The surface this nanobody covers belongs to a bacterial DUF2442 domain-containing protein. A short helix supplies A43, A44 and N46, neighbouring loops add P41, I47, F48, D49, P60 and V61, and a strand carries D63.

Target sequence: MKPHHHVSDLKFENDFLIVTIDGETKRYALKEISPILLNAPTAARNIFDISPSGYGIHWPVLDEDISIDGLLGIRHAPHRKKESALSNRLAQ

Starting nanobody: QVQLVETGGGLVQPGGSLRLSCTASGFTFSYAIMTWYRQAPGKQRELVAVIVIRDGITNYTDSVRGRFTISRDNTKNMVYLQMNSLKPEDTAVYYCNVVGNKSWGQGTQVTVSS

Predicted structure:
Amino acid sequence: MKPHHHVSDLKFENDFLIVTIDGETKRYALKEISPILLNAPTAARNIFDISPSGYGIHWPVLDEDISIDGLLGIRHAPHRKKESALSNRLAQ
Amino acid sequence: QVQLVETGGGLVQPGGSLRLSCTASGFTFSYAIMTWYRQAPGKQRELVAVIVIRDGITNYTDSVRGRFTISRDNTKNMVYLQMNSLKPEDTAVYYCNVVGNKSWGQGTQVTVSS
Repeated sequence: MKPHHHVSDLKFENDFLIVTIDGETKRYALKEISPILLNAPTAARNIFDISPSGYGIHWPVLDEDISIDGLLGIRHAPHRKKESALSNRLAQ
Repeated sequence: QVQLVETGGGLVQPGGSLRLSCTASGFTFSYAIMTWYRQAPGKQRELVAVIVIRDGITNYTDSVRGRFTISRDNTKNMVYLQMNSLKPEDTAVYYCNVVGNKSWGQGTQVTVSS
């Protein structure tokens, strides 16, 4: 487990989330990770914040969060906060 | 108390243009994410455009991309929707909102018809 992840190049293709985490490009089916994102309009999907700590991704229009450790399958004690990462916002 | 007032709707011919305005109050505008939605008769309200006020980053639903432009004026706490190349399927009541707010203003009617 890392206390901090480098997250970049987030995009959506064919109902998959594509993202680079710690230098490795990962592909996640939206139906498995977020039905909210699966059913969301493109404009809402493309406005997101990546936490500066590399802890998670937040979609403010949808009020949806995905943790990076959750994507990687790393388990932690249950504790969750929303964070703003305005400097990393990407519109595609 | 969030207040949203939409203006600028009207009747236009196909291919025409309109500019909608949204006056917003009751929240810190510079931190807001502002939206335009529309609702045609018998249909669900749908997202049209989004703007992040601090950064000016925008996004659009596919059906309006290249024709509609969302913008803001931070000094007046206003958001605009410039609608060009209008089509009959753009006919709807248009609403602005701020992310996180569940209440809606009156909206402004846009009718595209010959």

At the outset, the binder's framework L47 rests on target P41, A43 and A44. Its V50, V52 and N59, in the CDR2 loop, gather around target I47, while its I33 (CDR1) and V99 (CDR3) meet target P60. Numbering runs sequentially along each chain and follows no antibody scheme.

Every structure here is computed, and every verdict on binding is drawn from those models without any measurement. Each candidate mutates the best binder so far, called the reference.

## Candidate 1

Q: What comes of I to E at position 33 with N to M at position 59?

A: The pair is predicted to impair binding severely. Binder I33 lies against target P60, and binder N59 against A43, N46 and I47, but the mutant cannot be placed reliably. A charge beside proline may be costly, though either mutation could be responsible.

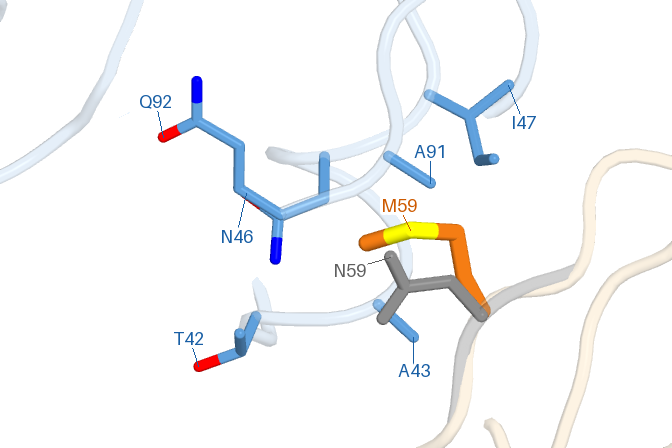
N to M at position 59, overlaid on the reference pose near target A43, N46 and I47, with the old side chain gray, the new one orange and target residues blue. Throughout, dashed lines are the polar contacts of just the one model drawn; the text counts only contacts that most of the models share.

## Candidate 2

Q: How does T to N at position 58 fare?

A: Predicted binding hardly moves, so the reference stays. This CDR2 threonine has no stable partner, and asparagine only grazes target I47.

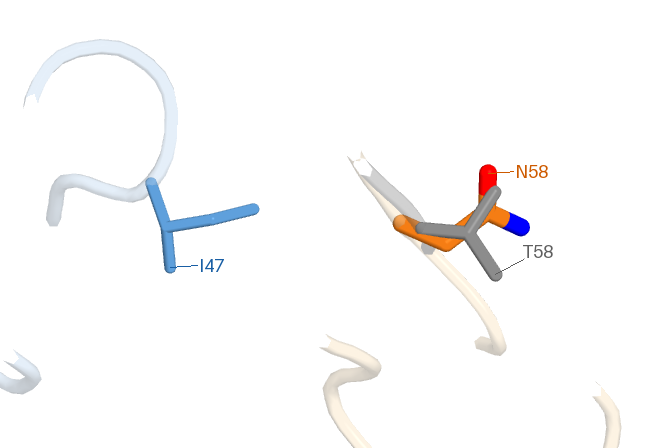
T to N at position 58, beside target I47.

## Candidate 3

Q: What about R to L at position 54 with N to I at position 59?

A: By the model, this candidate is much less likely to bind, and its pose is uncertain. Binder R54 has no steady contact to lose, so suspicion falls on position 59, where a branched hydrocarbon may fit poorly beside the target's polar N46.

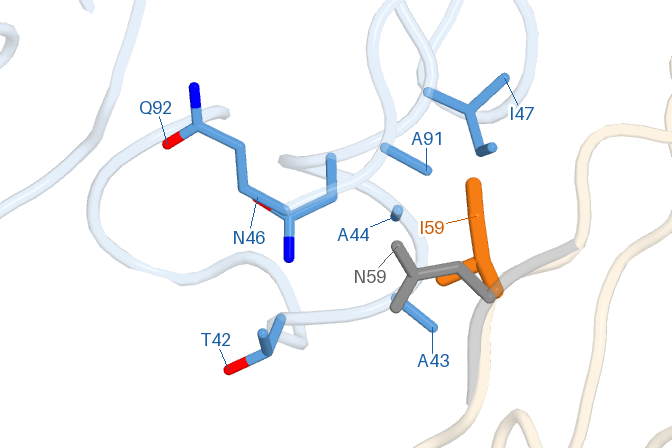
N to I at position 59, overlaid on the reference pose near target A43, N46 and I47.

## Candidate 4

Q: And R to Y at position 54 with N to Q at position 59?

A: These mutations are predicted to improve binding, and both enter the reference. Binder Q59 keeps the packing on target A43, N46 and I47 and adds a hydrogen bond to N46, while position 54 still lacks a steady partner. The amide's longer reach is a plausible cause, though it is not tested alone.

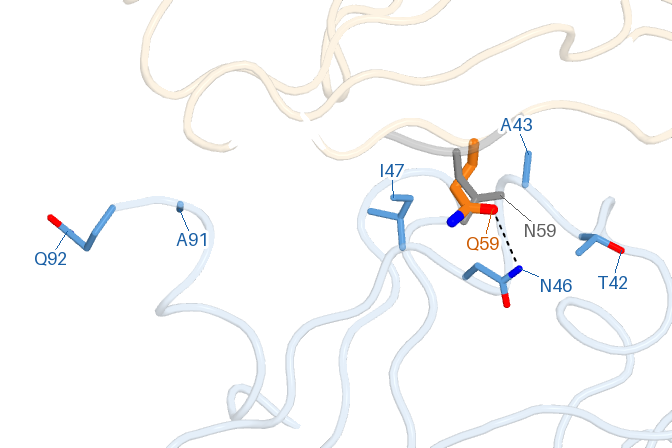
N to Q at position 59, with target A43, N46 and I47.

## Candidate 5

Q: What does V to I at position 50 do?

A: It makes binding more likely in the model and is carried forward. In the reference, binder V50 touches only target I47. Isoleucine reaches A43 and V61 too, although binder L47 gives up A43. The extra carbon probably fills out this hydrophobic patch.

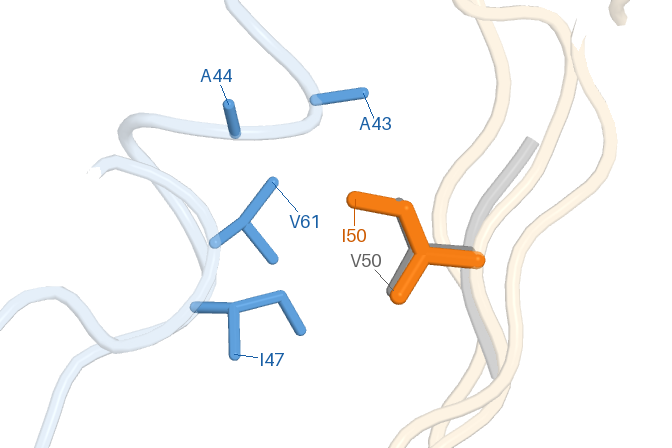
V to I at position 50, among target A43, I47 and V61.

## Candidate 6

Q: What follows from I to R at position 57?

A: Predicted binding improves, giving a new reference. Where isoleucine merely brushes target I47, arginine forms a salt bridge with D49 and a hydrogen bond to the F48 backbone. Its long, positively charged side chain seems to suit this acidic spot enough to offset binder V99 losing target P60.

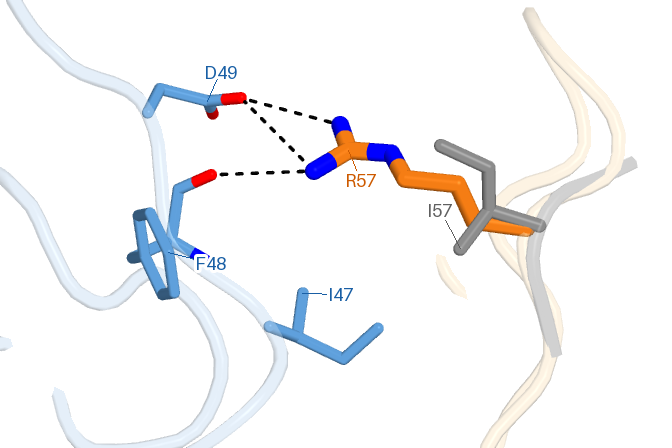
I to R at position 57 near target I47, F48 and D49, with the old binder overlaid on the new pose.

## Candidate 7

Q: How does G to S at position 100 compare?

A: It is about as likely to bind, by the model, and is not kept. Neither residue at this CDR3 position holds a contact with the target.

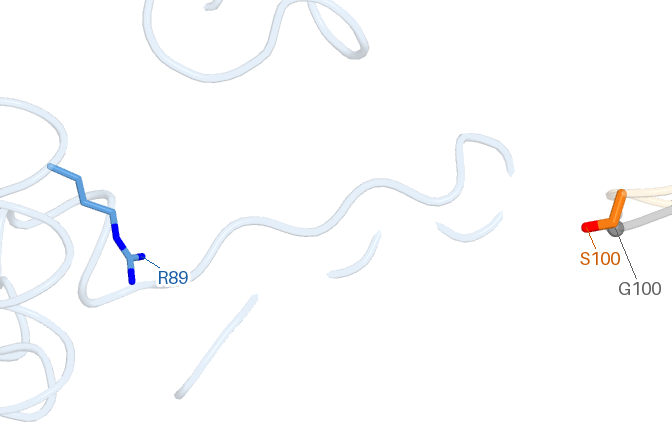
G to S at position 100, with target R89.

## Candidate 8

Q: What about K to M at position 102?

A: The prediction is essentially unchanged, and the reference stands. The mutation removes a CDR3 charge, but neither side chain steadily engages the target.

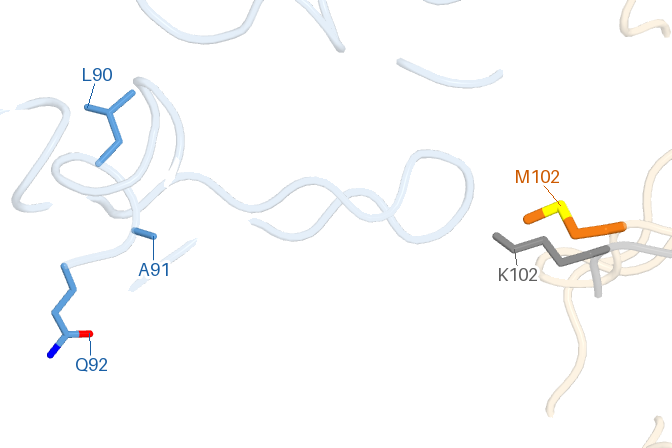
K to M at position 102, with target L90, A91 and Q92.

## Candidate 9

Q: What happens with I to V at position 33, V to P at position 99 and G to K at position 100?

A: The trio is predicted to improve binding, and this candidate becomes the reference. Binder V33 still meets target P60. Binder P99 covers both P60 and V61, where valine reaches only V61, and binder T35 now touches V61 too. Unlike glycine, K100 lies against target D63 and forms a salt bridge with it. A stiffer CDR3 and a new charge pair may both help, but their shares cannot be separated.

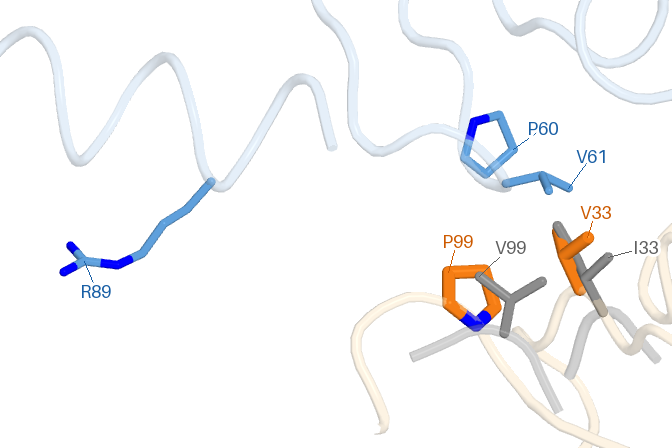
V to P at position 99 and I to V at position 33, with target P60 and V61.

## Candidate 10

Q: How do I to V at position 50, R to T at position 57 and Q to N at position 59 fare together?

A: Modelled binding becomes far less likely. Binder T57 only skims target I47, without arginine's bonds to F48 and D49, and binder N59 no longer meets N46. A hydrogen bond that binder Y54 now makes to target D49 in the reference also disappears. Position 50 keeps its partners, which suggests the polar losses matter most.

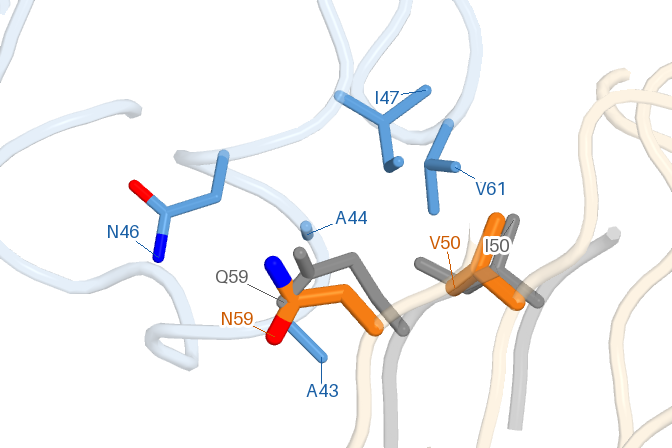
I to V at position 50 and Q to N at position 59, with target A43, N46, I47 and V61.

## Candidate 11

Q: What does Y to Q at position 54 do?

A: Predicted binding stays level, and tyrosine remains in the reference. Glutamine loses the hydrogen bond to target D49, so that bond looks dispensable, perhaps because binder R57 already pairs with the same acid.

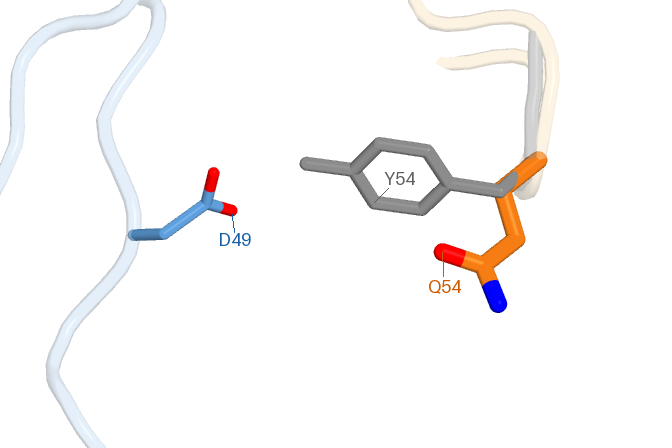
Y to Q at position 54, with target D49.

## Candidate 12

Q: What comes of V to I at position 33, I to F at position 50 and Y to F at position 54?

A: The model makes binding much less likely. The old residues touch target P60, the A43, I47 and V61 patch, and D49, respectively, but the mutant has no trustworthy pose. Earlier references carry I33, and the Y54 bond seems optional, so crowding by binder F50 is the leading guess.

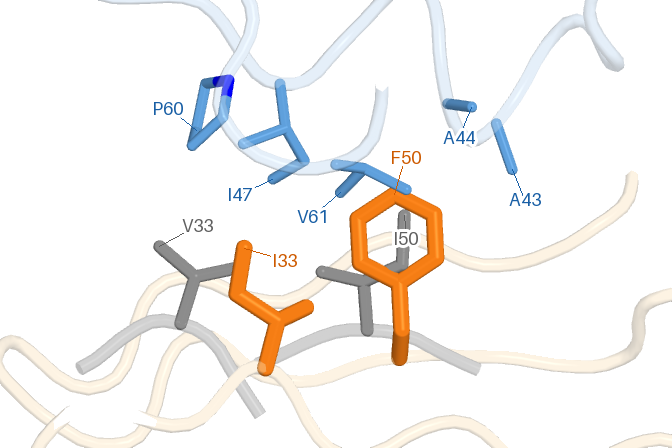
I to F at position 50 and V to I at position 33, with target A43, I47, P60 and V61.

## Candidate 13

Q: And R to L at position 57, P to V at position 99 and K to R at position 100?

A: Together they are predicted to impair binding sharply. Binder L57 rests on target I47 but cannot replace the bonds to F48 and D49. Binder R100 touches D63 without a salt bridge, while V99 still covers P60 and V61. Elsewhere, binder T35 and Y54 lose their contacts. Q59 regains its hydrogen bond to target N46, apparently too little to compensate.

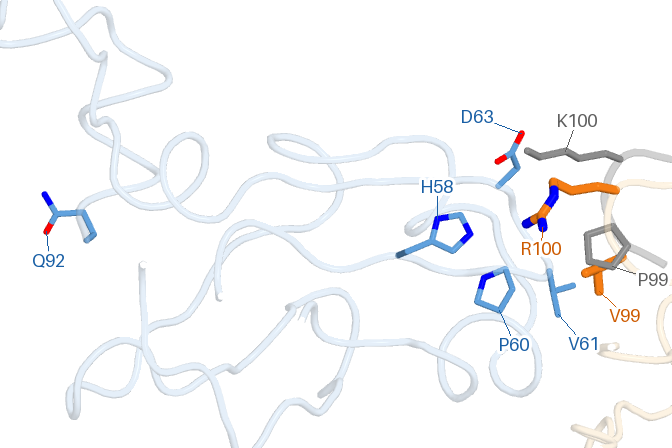
K to R at position 100 and P to V at position 99, with target P60, V61 and D63.

## Candidate 14

Q: How does T to Q at position 58 compare?

A: The model sees little difference, and threonine stays. Neither residue has a lasting target contact, in keeping with the neutral result for asparagine here.

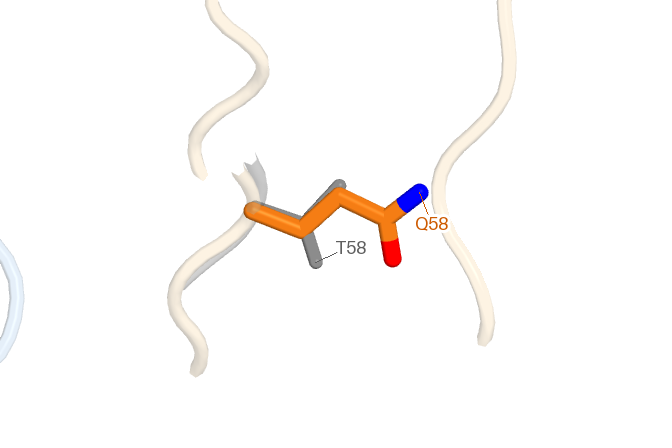
T to Q at position 58, with no target residue close enough to draw.

## Candidate 15

Q: What happens with V to W at position 33, I to V at position 50 and Y to D at position 54?

A: Predicted binding falls steeply, and no dependable pose remains to explain why. Tryptophan may be too large for valine's place on target P60, aspartate could repel target D49, and position 50 gives up its earlier gain in size.

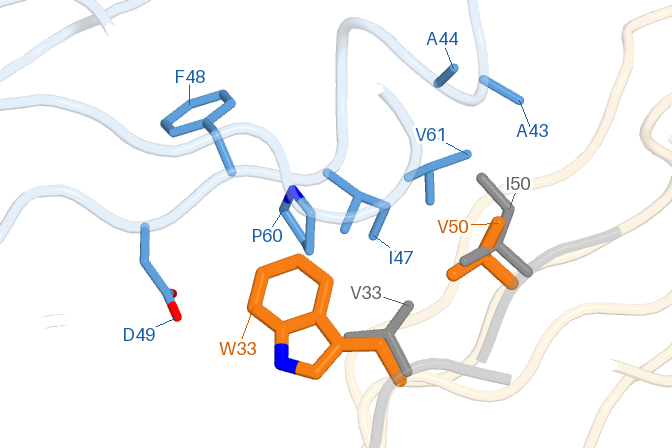
V to W at position 33 and I to V at position 50, with target A43, I47, P60 and V61.

## Candidate 16

Q: What about T to Y at position 35, I to S at position 50 and P to L at position 99?

A: This candidate is far less likely to bind, by the model, and its placement is unresolved. All three original residues touch target V61. Larger side chains at 35 and 99 might crowd it, while serine at 50 removes hydrophobic surface.

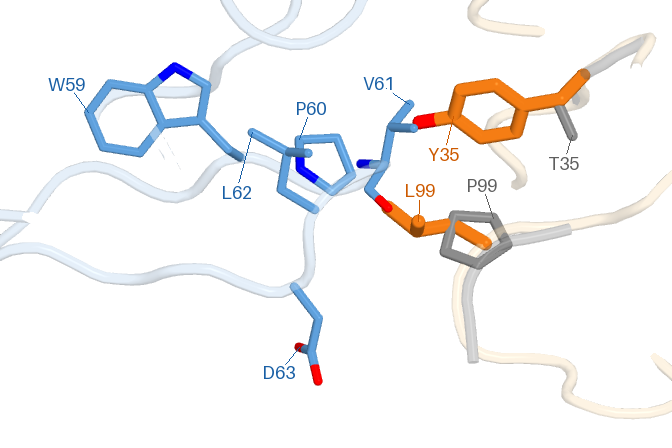
P to L at position 99 and T to Y at position 35, overlaid on the reference pose near target P60, V61 and D63.

## Candidate 17

Q: What does P to F at position 99 do?

A: It is predicted to impair binding greatly. Proline sits on target P60 and V61, whereas phenylalanine meets P60 and D63. Binder T35 loses V61, Y54 loses its bond to D49, and K100 stops packing against D63. The bulky ring probably unsettles the wider interface.

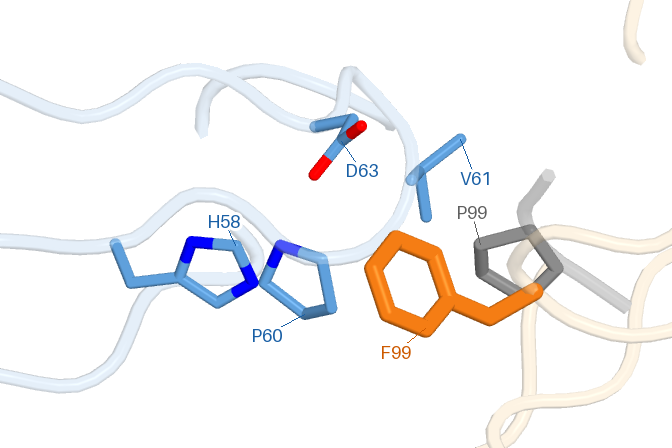
P to F at position 99, with target P60, V61 and D63.

## Candidate 18

Q: How does T to I at position 35 fare?

A: Binding is about equally likely in the model, so the reference holds. Both residues touch target V61. Binder L47 loses P41 and A44, and K100 loses its salt bridge to D63, so the contacts do not explain the even result.

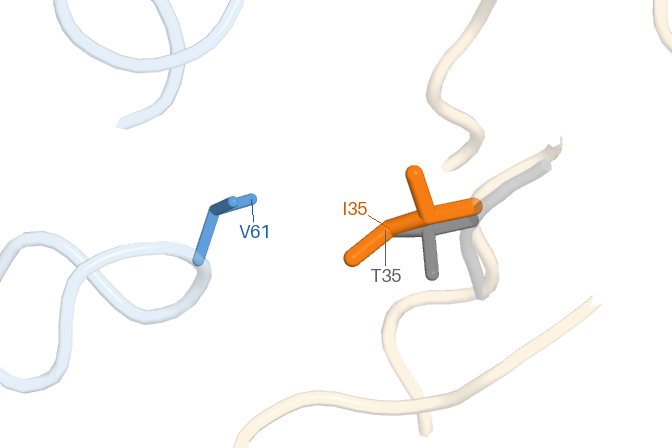
T to I at position 35, beside target V61.

## What the predictions favor

The best design is candidate 9, which also carries the mutations of candidates 4, 5 and 6. Its interface is confidently modelled, and it is predicted to be far more likely to bind than the starting nanobody.

Final nanobody: QVQLVETGGGLVQPGGSLRLSCTASGFTFSYAVMTWYRQAPGKQRELVAIIVIYDGRTQYTDSVRGRFTISRDNTKNMVYLQMNSLKPEDTAVYYCNVPKNKSWGQGTQVTVSS

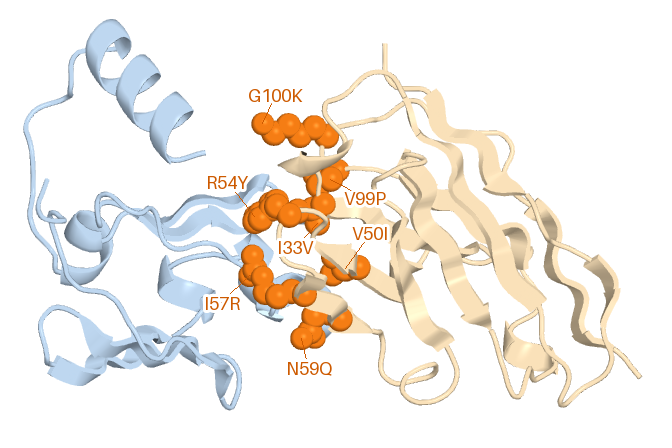
The whole final complex, with the target pale blue, the binder pale orange and side chains that differ from the start as orange spheres.

The predictions favor a compact hydrophobic centre. Binder L47, I50 and V52 cover the target's P41, A43, A44 and I47, with isoleucine preferred to valine at 50. Binder V33, T35 and P99 fit around target P60 and V61.

Around that centre, they favor long polar side chains. The clearest case is binder R57, paired with target D49 and the F48 backbone. Q59 beside target N46 and K100 beside target D63 also belong to improved designs, although neither is tested alone. Binder positions 35, 54, 58 and 102 tolerate the single mutations tried.

The main thing to avoid is bulk at the centre, as phenylalanine at 99 shows. Combined mutations also warn, less directly, against large or acidic residues at 33, aromatic or small polar ones at 50, hydrophobic ones at 59, and giving up the arginine at 57.